# Tuning a minibinder against a lactate utilization protein

The target was the lactate utilization protein from Eubacteriales.

Target sequence: MDKNIESIILKRINRTAENLRKNNMEFHFAATRADVVKIVEGMLNKGDVVTHGGSMTLKQCNIPDLLNSGDYKYIDRSAVGEDKLEQLYRASFSADAYLTSANAITEDGVLYNVDGNSNRIAAIAYGPKSVIVIAGYNKIVKNLDDAIMRVKREAAPPNCERLNNATPCYNTGECISIKDNNKSIMCDGCSSEDRICCNYLVSAYQRHKNRIKVIIVGETLGY

Starting binder: GRTGEPVRLKKKDMLAKIDEVLGKAIAADEAGDDALGDDWQAFAWELASLMINAPYADTEIDFID

Modelled complex:
Amino acid sequence: MDKNIESIILKRINRTAENLRKNNMEFHFAATRADVVKIVEGMLNKGDVVTHGGSMTLKQCNIPDLLNSGDYKYIDRSAVGEDKLEQLYRASFSADAYLTSANAITEDGVLYNVDGNSNRIAAIAYGPKSVIVIAGYNKIVKNLDDAIMRVKREAAPPNCERLNNATPCYNTGECISIKDNNKSIMCDGCSSEDRICCNYLVSAYQRHKNRIKVIIVGETLGY
Amino acid sequence: GRTGEPVRLKKKDMLAKIDEVLGKAIAADEAGDDALGDDWQAFAWELASLMINAPYADTEIDFID
């Protein structure tokens, strides 16, 4: 990467870290994806009940391998049939740690997540004793308005393709709610049966200090 | 290049140091010395990790310059 661009990225990460901490979130920086596992190990205790949402970022950071190490009570969604997923999702709310990514992280210290089934954002909002959010620096945006647009233009369309959901955004590459002036209202969207933008979580000032722990990686990860 | 001397700075002063080191990386690249540029870049990332992971503005950070 160009060293001038890296200088700017590091400044954005630092500003984001300071503002997440002001909102009572714990923050850690990992220079590479290879460094993430050691940071997560430091956040967990032997025997913890751990689980996670579906995320390309978690795969890219080898999180499933860590959780399968034998040190944890891993609620593994890949180890159960579809008929048991509902029970697994409900059990996740009692976990010691819930691992996930974020759809966007604002420089002013806000997490923005948008879900269809919404088991992931429910677990972020309440239940697990600790929530560990792992994201590449590409998830950092200036503010909530930019976070909304990031989801509609960059995150949701490839997620619909990965999930094989026949939504307008999969077909065209962006949310149909984006107007000619390149603006959209948060809750505007398609009416597809396969819509994945159904519930919106904005996580700002946290009442439970350090319950949410954010790891930003110095690489582009996920969508 | 690097002096090898121990340095202690407060977190709030680290950003200026990181900018200085990245400036040396850029200068090395412009001079066609890619190996030196990469060494300065790696050092800048090391300092950035120390700074970003420190929780308070007055946290003292030790490194080898």

All structures and changes in binding described here were predicted, not measured.

## Candidate 1: p.Pro55Tyr

This mutation put tyrosine in a binder loop, where Pro55 had no assignable contacts because the starting design could not be placed reliably on the target. It was predicted to weaken binding. The placement stayed uncertain, leaving the cause unclear.

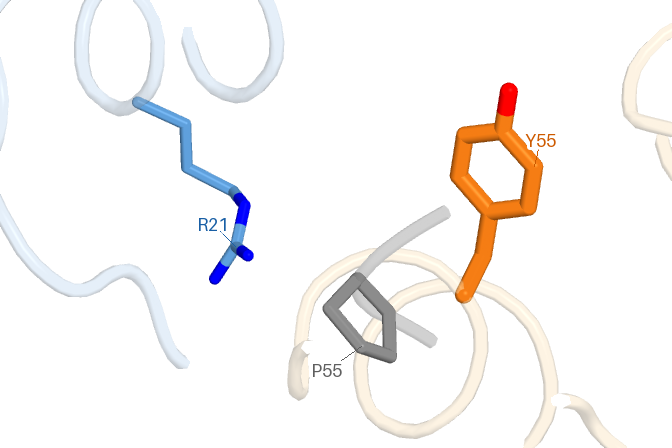
Binder p.Pro55Tyr near target Arg21, with the old side chain gray, the new one orange and the target blue. Dashes in these pictures mark polar contacts in a single prediction; a bond that most other predictions lack is treated as absent in the text.

## Candidate 2: p.Asp19Pro

Asp19, in the binder's first helix and without known partners, became proline. The modelled interaction got weaker. No dependable complex emerged, but proline lacks a backbone amide hydrogen and may have disturbed the helix.

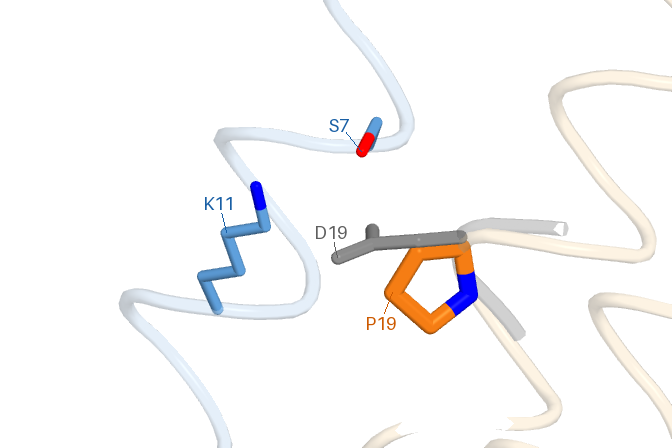
Binder p.Asp19Pro with target Ser7 and Lys11.

## Candidate 3: p.Met51Asn

In the binder's second helix, asparagine replaced Met51, whose contacts were also unknown. The result was a poorer predicted binder. Its position remained unresolved, though asparagine's low preference for helices might have contributed.

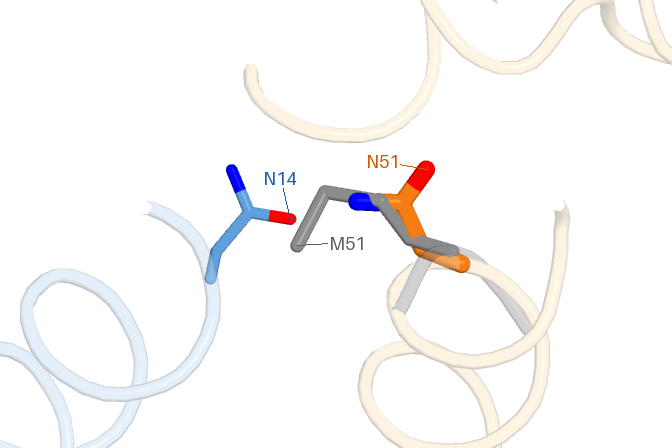
Binder p.Met51Asn beside target Asn14.

## Candidate 4: p.Lys11Tyr, p.Ile26Ala, p.Asp29His

These mutations replaced two charged residues and shortened a hydrophobic one in the binder's first helix, none with established contacts. Together they were predicted to diminish binding. With no trustworthy complex, their effects could not be explained or separated.

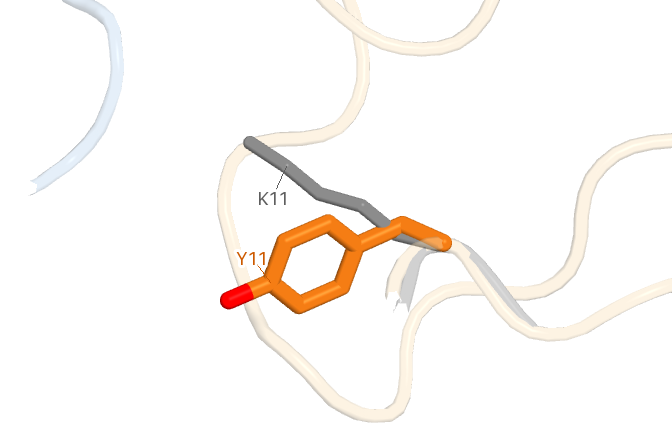
Binder p.Lys11Tyr, with the old binder overlaid on the new pose and no target residue close enough to draw.

## Candidate 5: p.Trp40Tyr

Trp40, in the binder's second helix and with no known partner, became a smaller aromatic residue. Predicted binding was essentially unchanged. The placement was still doubtful, and the starting sequence remained the best design so far.

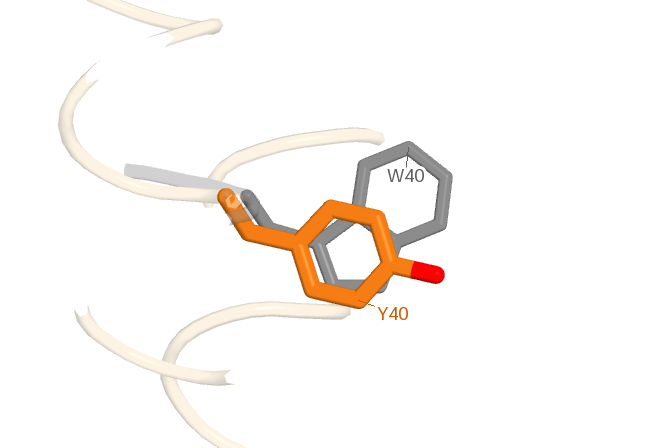
Binder p.Trp40Tyr, with no target residue near enough to show.

## Candidate 6: p.Leu22Phe

Phenylalanine replaced Leu22, another residue of the binder's first helix without established contacts. The modelled interaction got much stronger. The binder now sat in a well-defined position, with Phe22 against target Lys3, Glu6, Ser7 and Leu10. The broad ring probably covered this stretch of target helix better than leucine could. This became the best design so far.

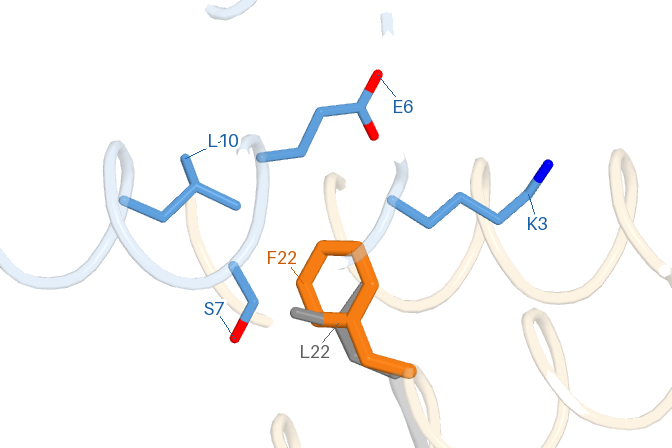
Binder p.Leu22Phe with target Lys3, Glu6, Ser7 and Leu10.

## Candidate 7: p.Gln41Glu

Gln41, in the binder's second helix, rested against target Lys3 and hydrogen-bonded to Glu6. Changing it to glutamate was predicted to weaken binding. Glu41 formed a salt bridge with Lys3 but lost the hydrogen bond and put negative charge beside Glu6. A neutral amide apparently suited these oppositely charged neighbors better.

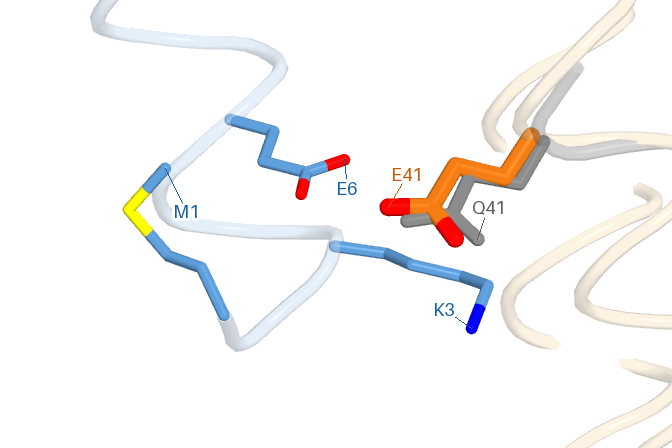
Binder p.Gln41Glu with target Met1, Lys3 and Glu6.

## Candidate 8: p.Gly37Trp

Tryptophan replaced Gly37, which only grazed target Lys3 from the binder's second helix. This candidate was a far poorer predicted binder. It no longer had a reliable placement, perhaps because there was no room for so large a ring.

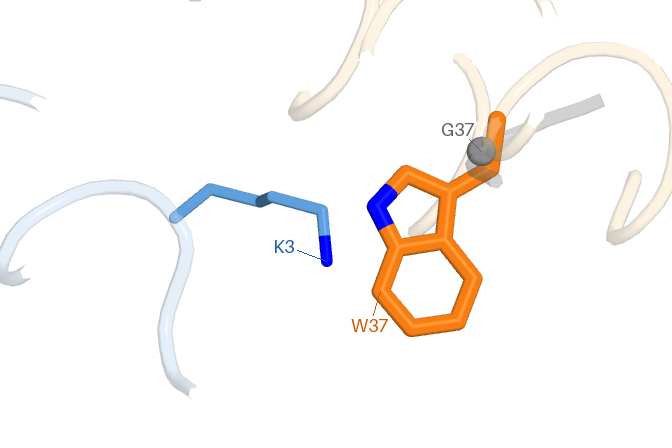
Binder p.Gly37Trp near target Lys3.

## Candidate 9: p.Lys11Met

Binder Lys11, in the first helix, made a salt bridge with target Glu18 while lying near the target's positive Arg21. Substituting methionine was predicted to diminish binding sharply. The complex became uncertain, suggesting that the salt bridge had been worth more than any relief from repulsion.

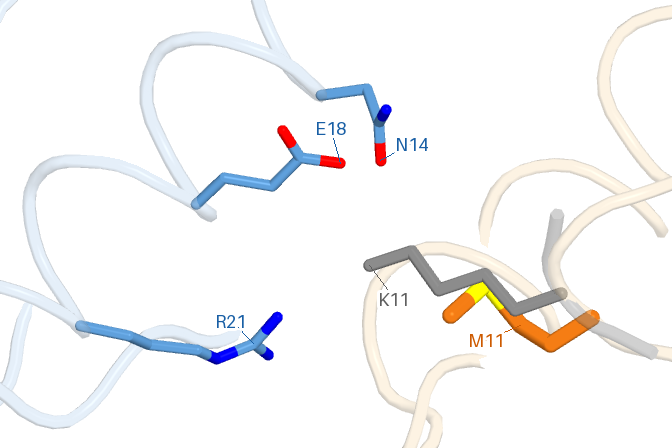
Binder p.Lys11Met with target Asn14, Glu18 and Arg21.

## Candidate 10: p.Lys11Arg, p.Met51Tyr, p.Ile52Leu

Binder Lys11, the partner of target Glu18, changed along with two second-helix residues. Met51 had touched target Asn14, while Ile52 had nestled against target Ile13, Asn14, Phe27 and Phe29. The modelled interaction got much weaker.

Arg11 kept the salt bridge, and Tyr51 added a hydrogen bond to Asn14. Leu52 traded target Phe27 for Leu10, while binder Phe22 lost its packing against target Lys3 and Leu10. The binder may have shifted unfavorably, but no single mutation could be blamed.

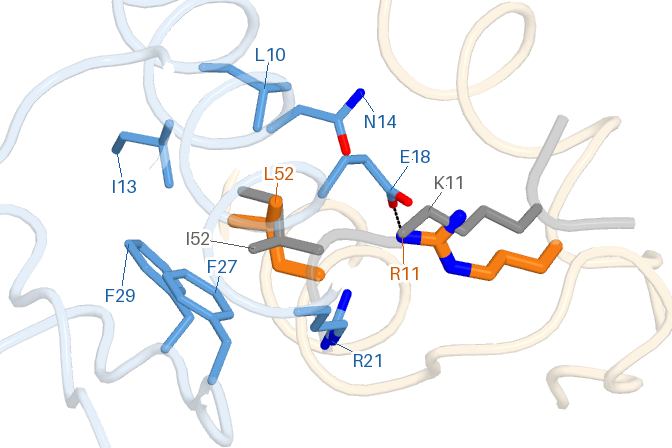
Binder p.Ile52Leu and p.Lys11Arg with target residues including Leu10, Glu18, Phe27 and Phe29.

## Candidate 11: p.Ser49Thr

Ser49, in the binder's second helix, lay against Phe29 on a target strand. Threonine here was predicted to strengthen binding. It touched the same ring, and its extra methyl group plausibly made the fit snugger. Thr49 joined Phe22 in the best design so far.

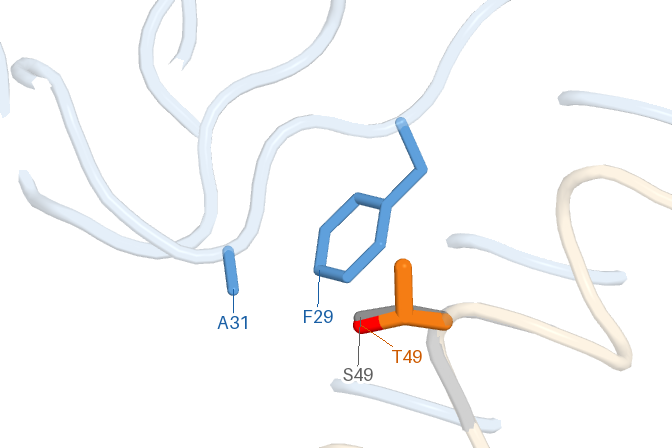
Binder p.Ser49Thr with target Phe29 and Ala31.

## Candidate 12: p.Leu9Met, p.Ile26Thr, p.Asp29Ser

Leu9, on a binder strand, had no lasting target contact. Ile26 and Asp29, in the first helix, both leaned on target Lys3, with Asp29 also forming a salt bridge. Mutating all three gave a much poorer predicted binder.

Met9 stayed off the interface, Thr26 merely brushed target Lys3 and Asn4, and Ser29 offered Lys3 only a hydrogen bond. Lost packing and charge pairing around that lysine were a likely cause.

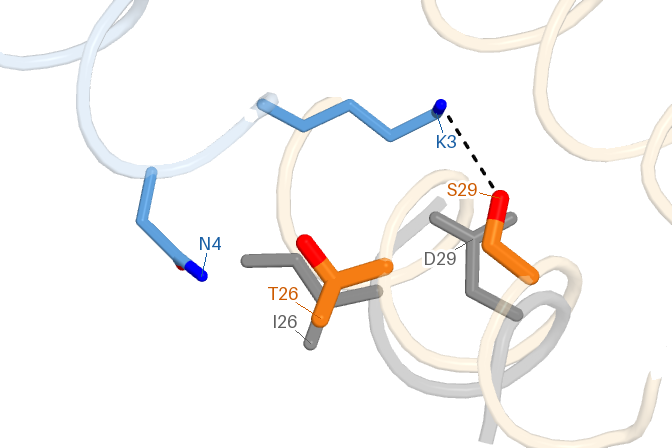
Binder p.Ile26Thr and p.Asp29Ser with target Lys3 and Asn4.

## Candidate 13: p.Asp29Tyr, p.Trp45Arg, p.Thr49Ile

Before these mutations, binder Asp29 paired with target Lys3, and Thr49 touched target Phe29. Trp45, in the binder's second helix, hydrogen-bonded to target Glu6 and also contacted Leu10, Phe29, Ala31 and Gly218. The combination was predicted to weaken binding greatly.

Arg45 formed a salt bridge with Glu6, and Ile49 still met Phe29. Tyr29 touched Lys3 without pairing with its charge, and binder Asp38 lost its own bridge to that lysine. Those losses may have mattered, though no mutation was tested alone.

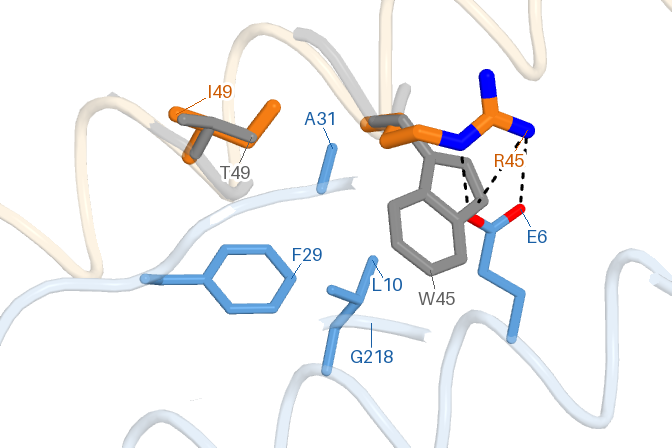
Binder p.Trp45Arg and p.Thr49Ile with target Glu6, Leu10, Phe29, Ala31 and Gly218.

## Candidate 14: p.Lys11Thr

Threonine replaced binder Lys11, which had been bridging to target Glu18. The modelled interaction became far weaker. Thr11 made no persistent target contact. As with methionine, the result suggested that this position needed a long, positive side chain.

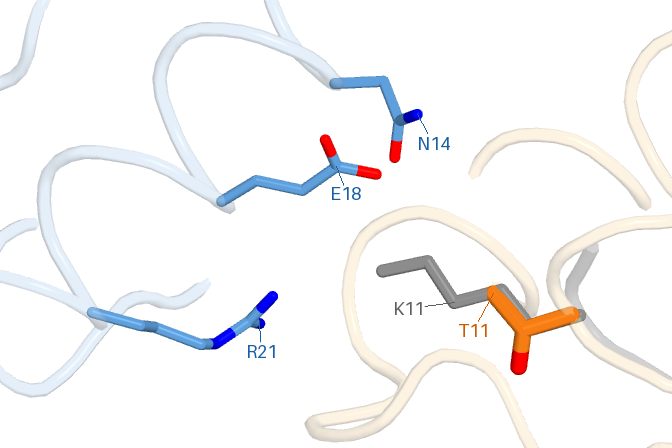
Binder p.Lys11Thr with target Asn14, Glu18 and Arg21.

## Candidate 15: p.Val7Met, p.Leu15Gln, p.Trp45Arg

Val7, on the binder's strand, had no regular target contact, and first-helix Leu15 just reached the target's Lys11. Binder Trp45 spanned target Glu6, Leu10, Phe29, Ala31 and Gly218. Changing all three was predicted to boost binding, and the mutations were kept.

Met7 remained off the interface, Gln15 settled against target Lys11, and Arg45 formed a salt bridge with Glu6 while touching Ala31. Binder Gln41 gained hydrogen bonds to target Lys3 and the backbone of Met1. This polar network may have outweighed the lost tryptophan packing. Arg45 had also appeared in candidate 13, so its own contribution remained uncertain.

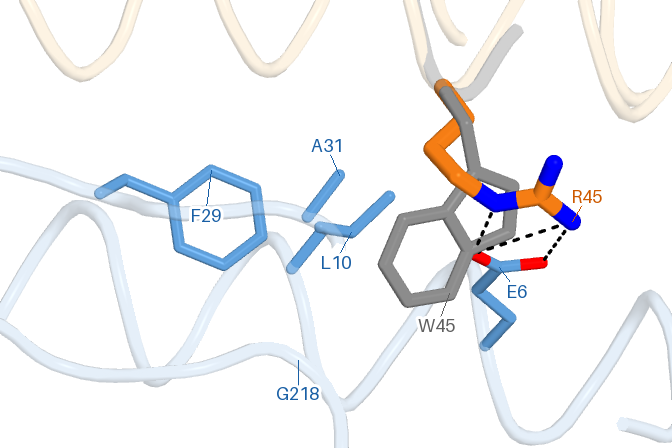
Binder p.Trp45Arg with target Glu6, Leu10, Phe29, Ala31 and Gly218.

## What the predictions favored

Candidate 15 was the best overall and a far better predicted binder than the start. It carried p.Val7Met, p.Leu15Gln, p.Leu22Phe, p.Trp45Arg and p.Ser49Thr.

Final binder: GRTGEPMRLKKKDMQAKIDEVFGKAIAADEAGDDALGDDWQAFARELATLMINAPYADTEIDFID

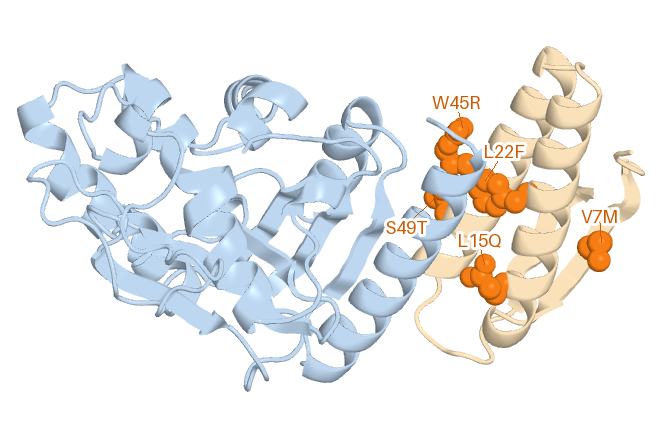
The final complex, with the target pale blue, the binder pale orange and side chains that differ from the start as orange spheres.

The predictions favored an aromatic ring at binder position 22, against the target helix from Lys3 to Leu10, and threonine at 49, against target Phe29. Nearby, binder Ile52 supplied a branched hydrophobic side chain for target Ile13, Phe27 and Phe29.

Around this packing, they favored complementary polar groups: lysine at binder position 11 for target Glu18, and a neutral amide at 41 between target Lys3 and Glu6. Less directly supported were acidic residues at 29 and 38 for target Lys3, Gln15 and Asp19 for target Lys11, and Arg45 for target Glu6.

On the binder, they argued against uncharged residues at 11, a bulky ring at 37 and negative charge at 41. Proline at 19, asparagine at 51 and tyrosine at 55 were also disfavored, though without reliable contacts to explain why.